A site built mostly from helices poses a problem of fit: a binder must cover exposed hydrocarbon and aromatic rings while accommodating the charged groups scattered among them. The target here, a winged helix-turn-helix transcriptional regulator from Hyphomicrobiales, offered such a surface, with leucines, alanines and aromatic residues lying among arginines, lysines and acids.

Target sequence: MIPNDIFKALADPTRRAIFEKLASGSMNAVTLRQGMEISQPAMSQHLSVLRNAKLVREERQGRFVNYEVDPEGLALIAEWLAKYRAYWPARIDALKSLLRDMDQ

The starting design was an 80-residue minibinder with this sequence: SKAFQRAVREFLRAFKEFLEISEALKNLPENATREEAERLLERFARKLERLSEAAEGLMEEAEAEARRRRARRKAKKKKR

This is the structural model for those sequences.
């Protein structure tokens, strides 16, 4: 089962764009907002969702807060997908067979 | 770390495509033919496989990126 928090976090295209931008390096929220048409409160909410899903983490540097990709969330979803890799092909085949039988 | 950035982009693309096919399955019309349903399920299976592969690739690159960041911190401590 895919972790619900990670699914919800990456279902939003703005949060996907934020996550992709952070792949290039750690940055603060002001820098992250550059080139995006969102308010600072909206950015703060997006970052909170990403942090709660363990996809980004905060790094305090003096009085500034920087954000960076957090490998923990990536490990969780990769482990989940690996656990279900053999499960899903057989499940899909079974569903296709069921659909053929129902169409008779 | 262009490799890491590429791995993130590939994962996010696969994730977006998986979301799209999942929504298409959810909205499959009542009057869809068996062939249409089977095609959609095959696409779902392919997108899921690609997402799994992209997630594994991203894990490998995330580990490599962590090593690169540690090396940069060590080099920074040796400045002149």
């Amino acid at each position: 089962m895919i972790p619900n928090d990670i699914f919800k976090a990456l279902a939003d295209p703005t949060r996907r764009a934020i996550f992709e931008k952070l792949a290039s390096g750690s940055m603060n929220a002001v820098t992250l907002r550059q080139g995006m048409e969102i308010s600072q409160p909206a950015m703060s909410q997006h970052l909170s969702v990403l942090r709660n899903a363990k996809l980004v983490r905060e790094e305090r540097q003096g009085r500034f807060v920087n954000y960076e990709v957090d490998p923990e969330g990536l490990a969780l979803i990769a482990e989940w997908l690996a656990k279900y890799r053999a499960y899903w092909p057989a499940r899909i085949d079974a569903l296709k067979s069921l659909l053929r039988d129902m169409d008779q | 770390s262009k490799a890491f950035q590429r791995a993130v982009r590939e994962f996010l693309r696969a994730f977006k495509e998986f979301l799209e096919i999942s929504e298409a399955l959810k909205n499959l019309p009542e009057n869809a033919t068996r062939e249409e349903a089977e095609r959609l399920l095959e696409r779902f299976a392919r997108k899921l496989e690609r997402l799994s592969e992209a997630a594994e690739g991203l894990m490998e690159e995330a580990e490599a990126e962590a090593r690169r960041r540690r090396a940069r911190r060590k080099a920074k401590k040796k400045k002149r």

Its first helix lay against the target's stretch from F7 to S24, and its second ran along the region from L74 to D103. Each round made one substitution in the binder and compared the result with the best design so far. All structures and changes in binding described here were computed, and none was measured.

## Round 1: position 52

S52Y, in the second helix, left predicted affinity about the same. Serine had only grazed the target's L81 and R85, whereas tyrosine rested against both. Elsewhere, the binder's R9 lost contact with target E20. The added surface brought no net benefit, and serine stayed.

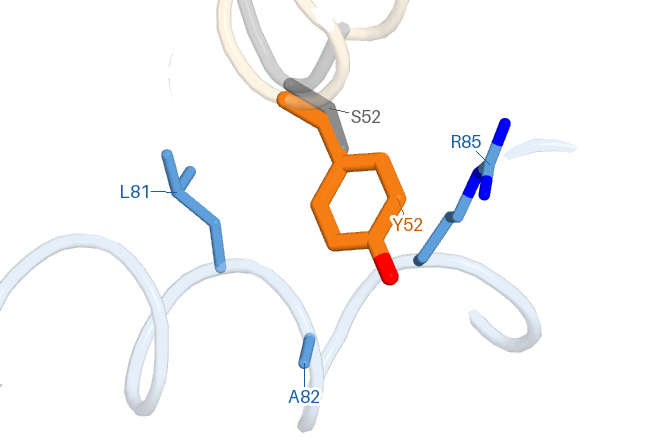
S52Y near target L81, A82 and R85, with the old side chain in gray, the new one in orange and target residues in blue. The close-ups each come from a single predicted structure, whose polar contacts are dashed; the discussion ignores those that don't recur across predictions.

## Round 2: position 69

R69N, farther along the second helix, made no real difference to computed binding. Arginine had formed a salt bridge with the target's E68, while asparagine found no lasting partner. That ion pair appeared dispensable, but with nothing gained, R69 remained.

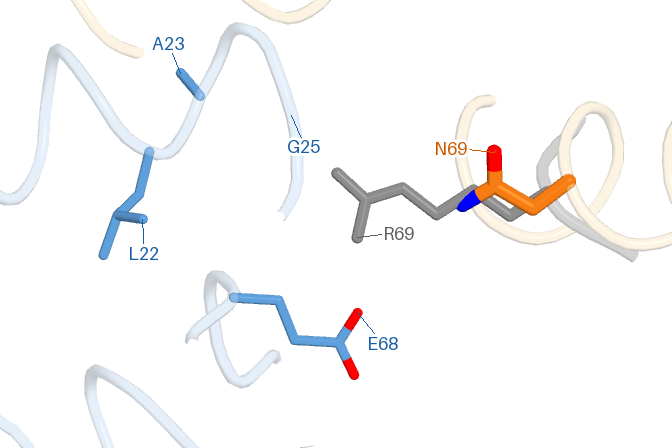
R69N with target L22, A23, G25 and E68.

## Round 3: position 62

With A62F, the design ranked much as before. The second-helix alanine had just brushed the target's L74, and phenylalanine lay against target P71 instead. Although aromatic rings often pair well with proline, this contact earned the substitution no place in the design.

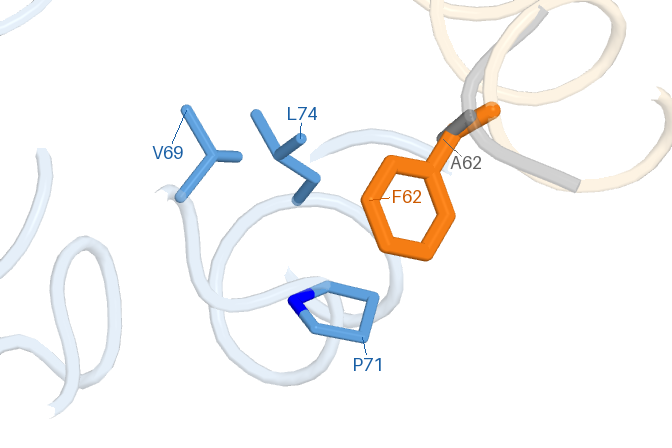
A62F beside target V69, P71 and L74.

## Round 4: position 56

Predicted affinity held steady with E56P. The glutamate's salt bridge to target R85 disappeared, and proline made no stable contact. Nearby, the binder's M59 and A62 gained contacts with target E79 and P71. Proline usually disturbs a helix, so these shifts may have offset a cost. Glutamate was retained.

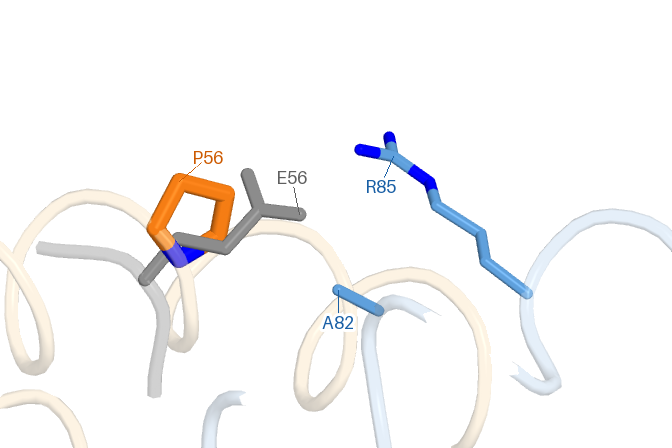
E56P near target A82 and R85.

## Round 5: position 55

A55K ranked worse and was discarded. Alanine, on the second helix, had sat against the target's A78. Lysine kept that contact and reached target L81, but brought its positive charge near target R85, while the binder's M59 lost touch with target A75. Crowding and repulsion were both plausible causes.

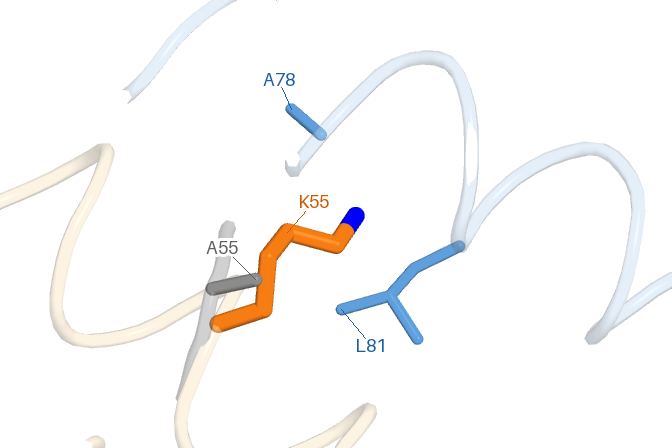
A55K with target A78 and L81.

## Round 6: position 34

Computed binding went up with R34V. Near the start of the second helix, arginine had contacted the target's R100 and formed a salt bridge with its D103. Valine gave up the bridge, still touched D103 and settled against target L99. A compact hydrophobic group beside that leucine, with one less positive charge near R100, probably outweighed the lost ion pair. This became the best design so far.

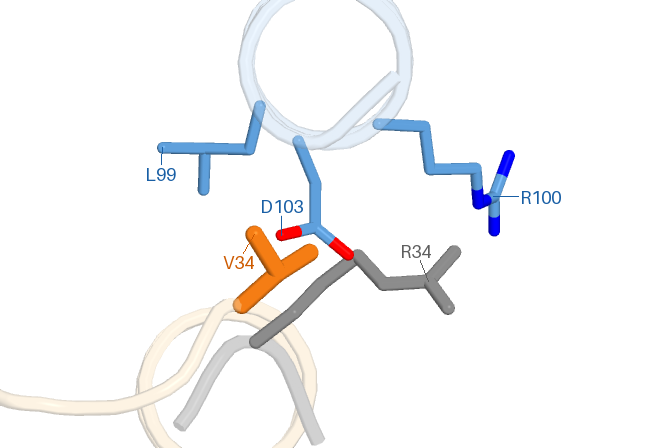
R34V among target L99, R100 and D103.

## Round 7: position 12

L12D made predicted affinity fall sharply. Leucine had projected from the first helix into a patch formed by the target's L10, R16, F19 and E20. With aspartate, the binder could not be placed reliably, so no new contacts could be read. Burying a carboxylate among nonpolar groups and beside E20 would likely be costly. Leucine stayed.

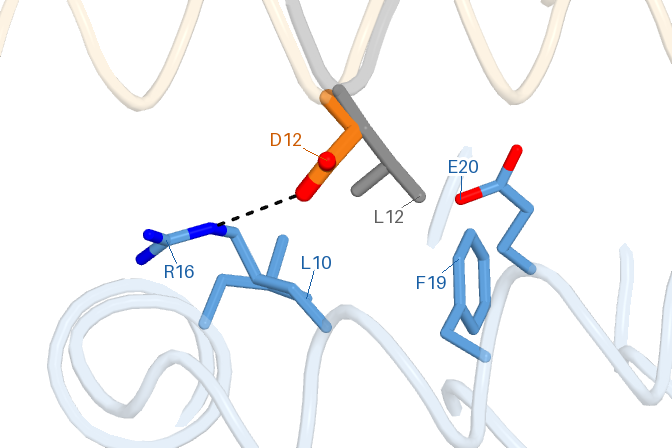
L12D with target L10, R16, F19 and E20.

## Round 8: position 9

R9S had no appreciable effect on the ranking. In the best design so far, this first-helix arginine lay against the target's E20 and formed a salt bridge with it. Serine offered a hydrogen bond to the same glutamate, which seemed an even exchange, and was not adopted.

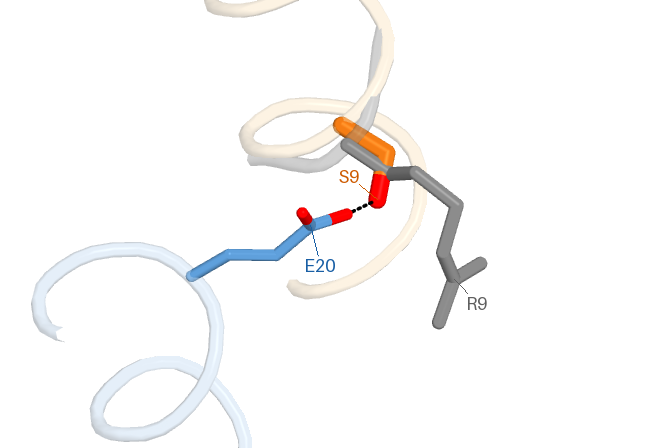
R9S opposite target E20.

## Round 9: position 9

R9K likewise left computed binding essentially unchanged. Lysine preserved the positive charge but made only glancing contact with target E20. Since a salt bridge, a hydrogen bond and a faint touch all fared alike, this pairing probably contributed little. Arginine was kept.

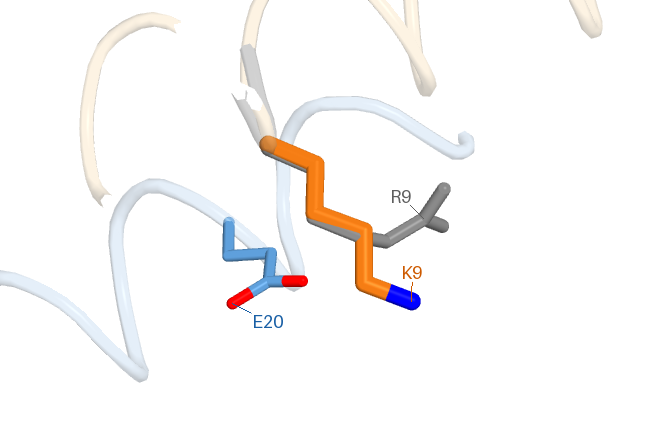
R9K opposite target E20.

## Round 10: position 55

A55F ranked far worse and was rejected. Where alanine had fitted against the target's A78, phenylalanine yielded no trustworthy model of the complex. Together with the lysine result, this suggested a shortage of room: the helices seemed to approach too closely for a large side chain, charged or not.

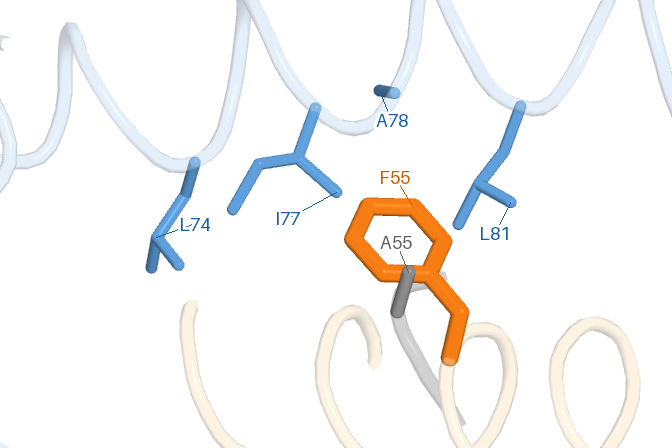
A55F amid target L74, I77, A78 and L81.

## Round 11: position 38

Predicted affinity fell with E38Q. The second-helix glutamate had lain against the target's R100 and formed a salt bridge with it. Glutamine instead hydrogen-bonded to the backbone of target K96 and touched L99, while the binder's distant R73 came near the like-charged target R57. The neutral amide apparently could not replace an acid beside this basic stretch, so E38 remained.

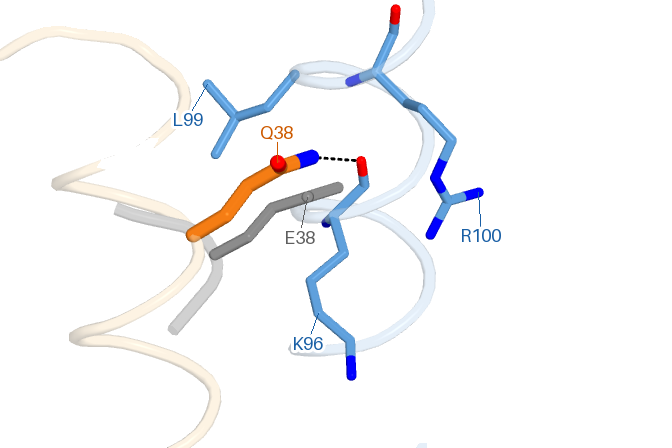
E38Q near target K96, L99 and R100.

## Round 12: position 48

L48F sent computed binding up. From the middle of the second helix, leucine had contacted only the target's W88. Phenylalanine kept that contact and added target W80, L81 and Y84, while the binder's L41 gained target I92. The broad ring seemed to fill an aromatic hollow that leucine had left partly empty. F48 joined V34 in the best design so far.

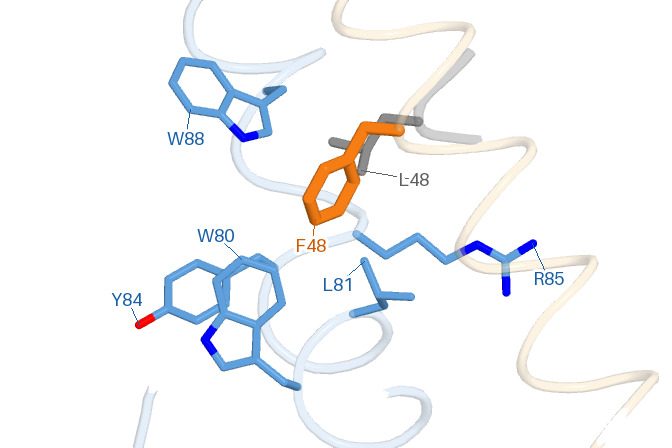
L48F with target W80, L81, Y84, R85 and W88.

## Round 13: position 58

The design ranked worse with L58H, which was dropped. Both the second-helix leucine and its replacement lay against the target's L74, and the small shifts elsewhere offered no clear explanation. A polar imidazole was probably a poorer partner for that leucine than another aliphatic chain.

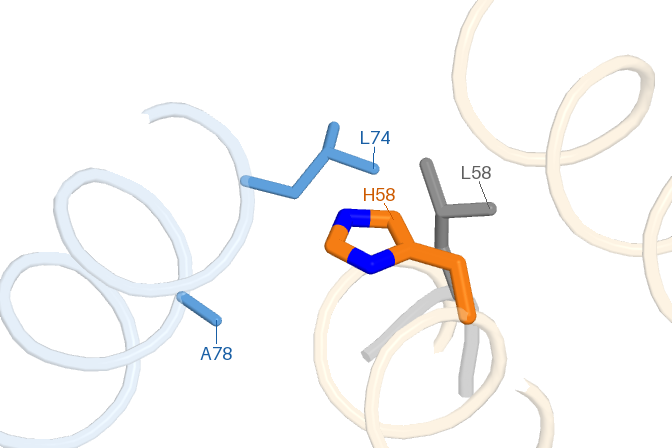
L58H beside target L74 and A78.

## Round 14: position 48

F48R lowered predicted affinity. Of the phenylalanine's partners on the target, W80, L81, Y84 and W88, arginine retained only W88. The binder's F11 also lost target L10 and I77. Arginine can stack on tryptophan, but it seemed unable to fill this hydrophobic hollow as phenylalanine had, and F48 stayed.

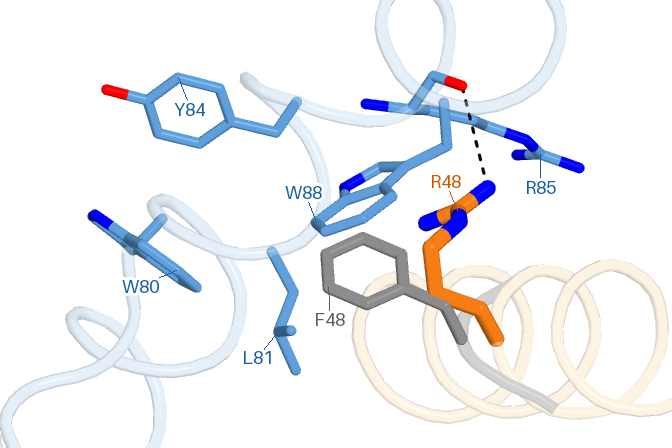
F48R with target W80, L81, Y84, R85 and W88.

## Round 15: position 12

Computed binding went down with L12I. Leucine had touched the target's R16, F19 and E20 in the best design so far; isoleucine kept the first two and exchanged E20 for L10. Because the two residues are isomers, shape probably mattered as well as hydrophobicity, and branching close to the backbone also suits a helix less well. Leucine was again retained.

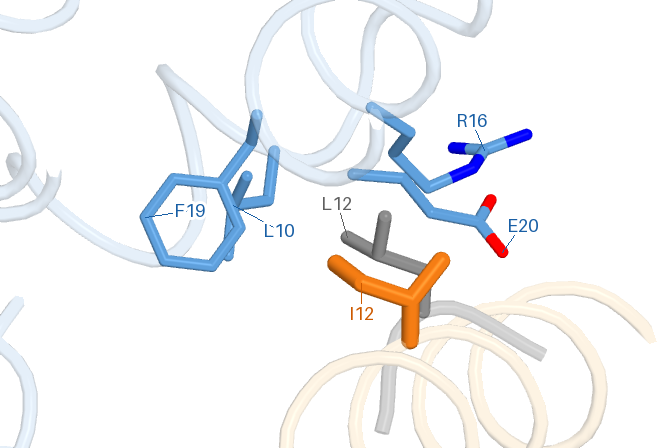
L12I with target L10, R16, F19 and E20.

## Round 16: position 62

A62E ranked better and was carried forward. Alanine's faint contact with target L74 gave way to glutamate lying against target P71. Elsewhere, the binder's L12 and V34 picked up target L10 and D103, and its R69 lost the bridge to target E68. Phenylalanine had also reached P71 without benefit, so the contacts did not explain the gain.

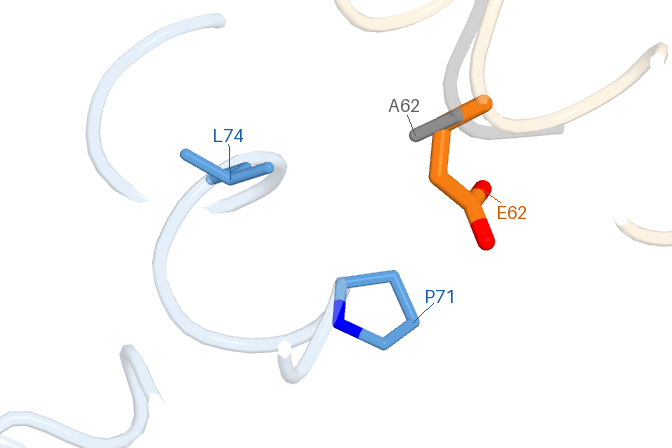
A62E near target P71 and L74.

## Round 17: position 11

With F11M, predicted affinity dropped steeply. The first-helix phenylalanine had pressed against the target's L10 and I77, linking two separate parts of the site. Methionine only skimmed target L10, F19 and L74. A slender, flexible chain was presumably no substitute for the bulk of a rigid ring, and F11 was kept.

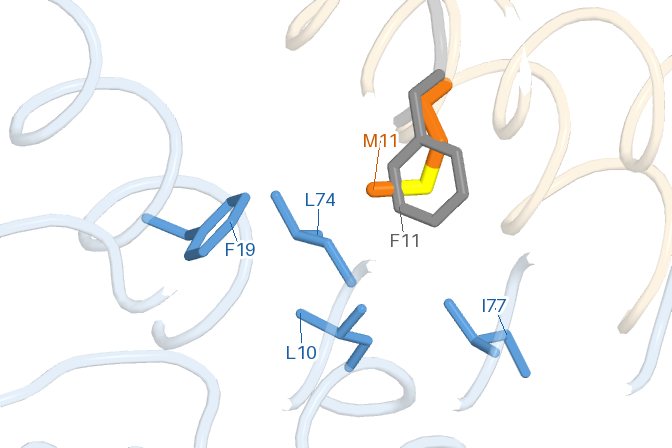
F11M among target L10, F19, L74 and I77.

## Round 18: position 18

F18Y left the ranking effectively where it was. On the first helix, both rings rested against the target's F7. The added hydroxyl appeared to be tolerated without contributing anything, so phenylalanine remained.

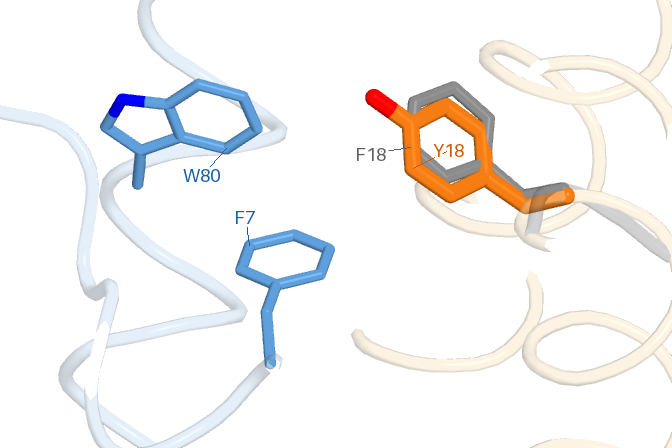
F18Y beside target F7 and W80.

## What the site asked for

The best design overall combined R34V, L48F and A62E, and ranked far better than the starting design.

Final sequence: SKAFQRAVREFLRAFKEFLEISEALKNLPENATVEEAERLLERFARKFERLSEAAEGLMEEEEAEARRRRARRKAKKKKR

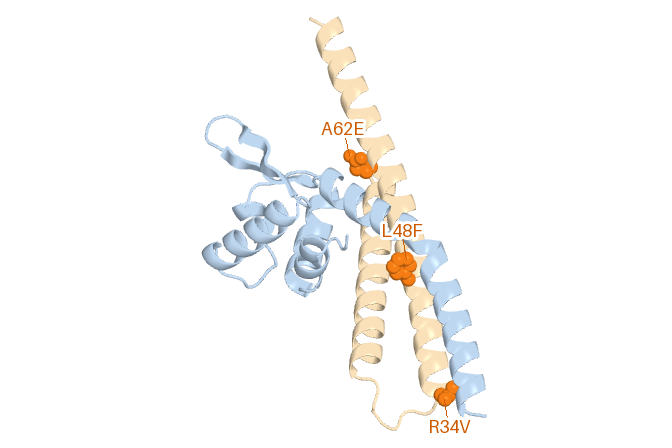
The whole final complex, with the target in pale blue, the binder in pale orange and side chains that differ from the start as orange spheres.

The predictions favored an interface carried by well-fitted hydrophobic side chains. On the binder's first helix, that meant an aromatic ring at position 11 against target L10 and I77, and leucine at 12 against target L10, R16, F19 and E20. On the second, they favored valine at 34 beside target L99, phenylalanine at 48 among target W80, L81, Y84 and W88, a small alanine at 55 opposite target A78, and leucine at 58 against target L74.

Charge helped selectively. The models preferred an acid at binder position 38, facing target R100, and glutamate at 62, for reasons that remained unclear. Salt bridges from positions 9, 56 and 69 could each be removed with little predicted effect, and extra contact from tyrosine at 52 brought no advantage.

The changes to avoid, by these predictions, were bulk at 55, charged or polar groups at 12, 48 and 58, loss of the acid at 38, and even seemingly conservative hydrophobic replacements at 11 and 12.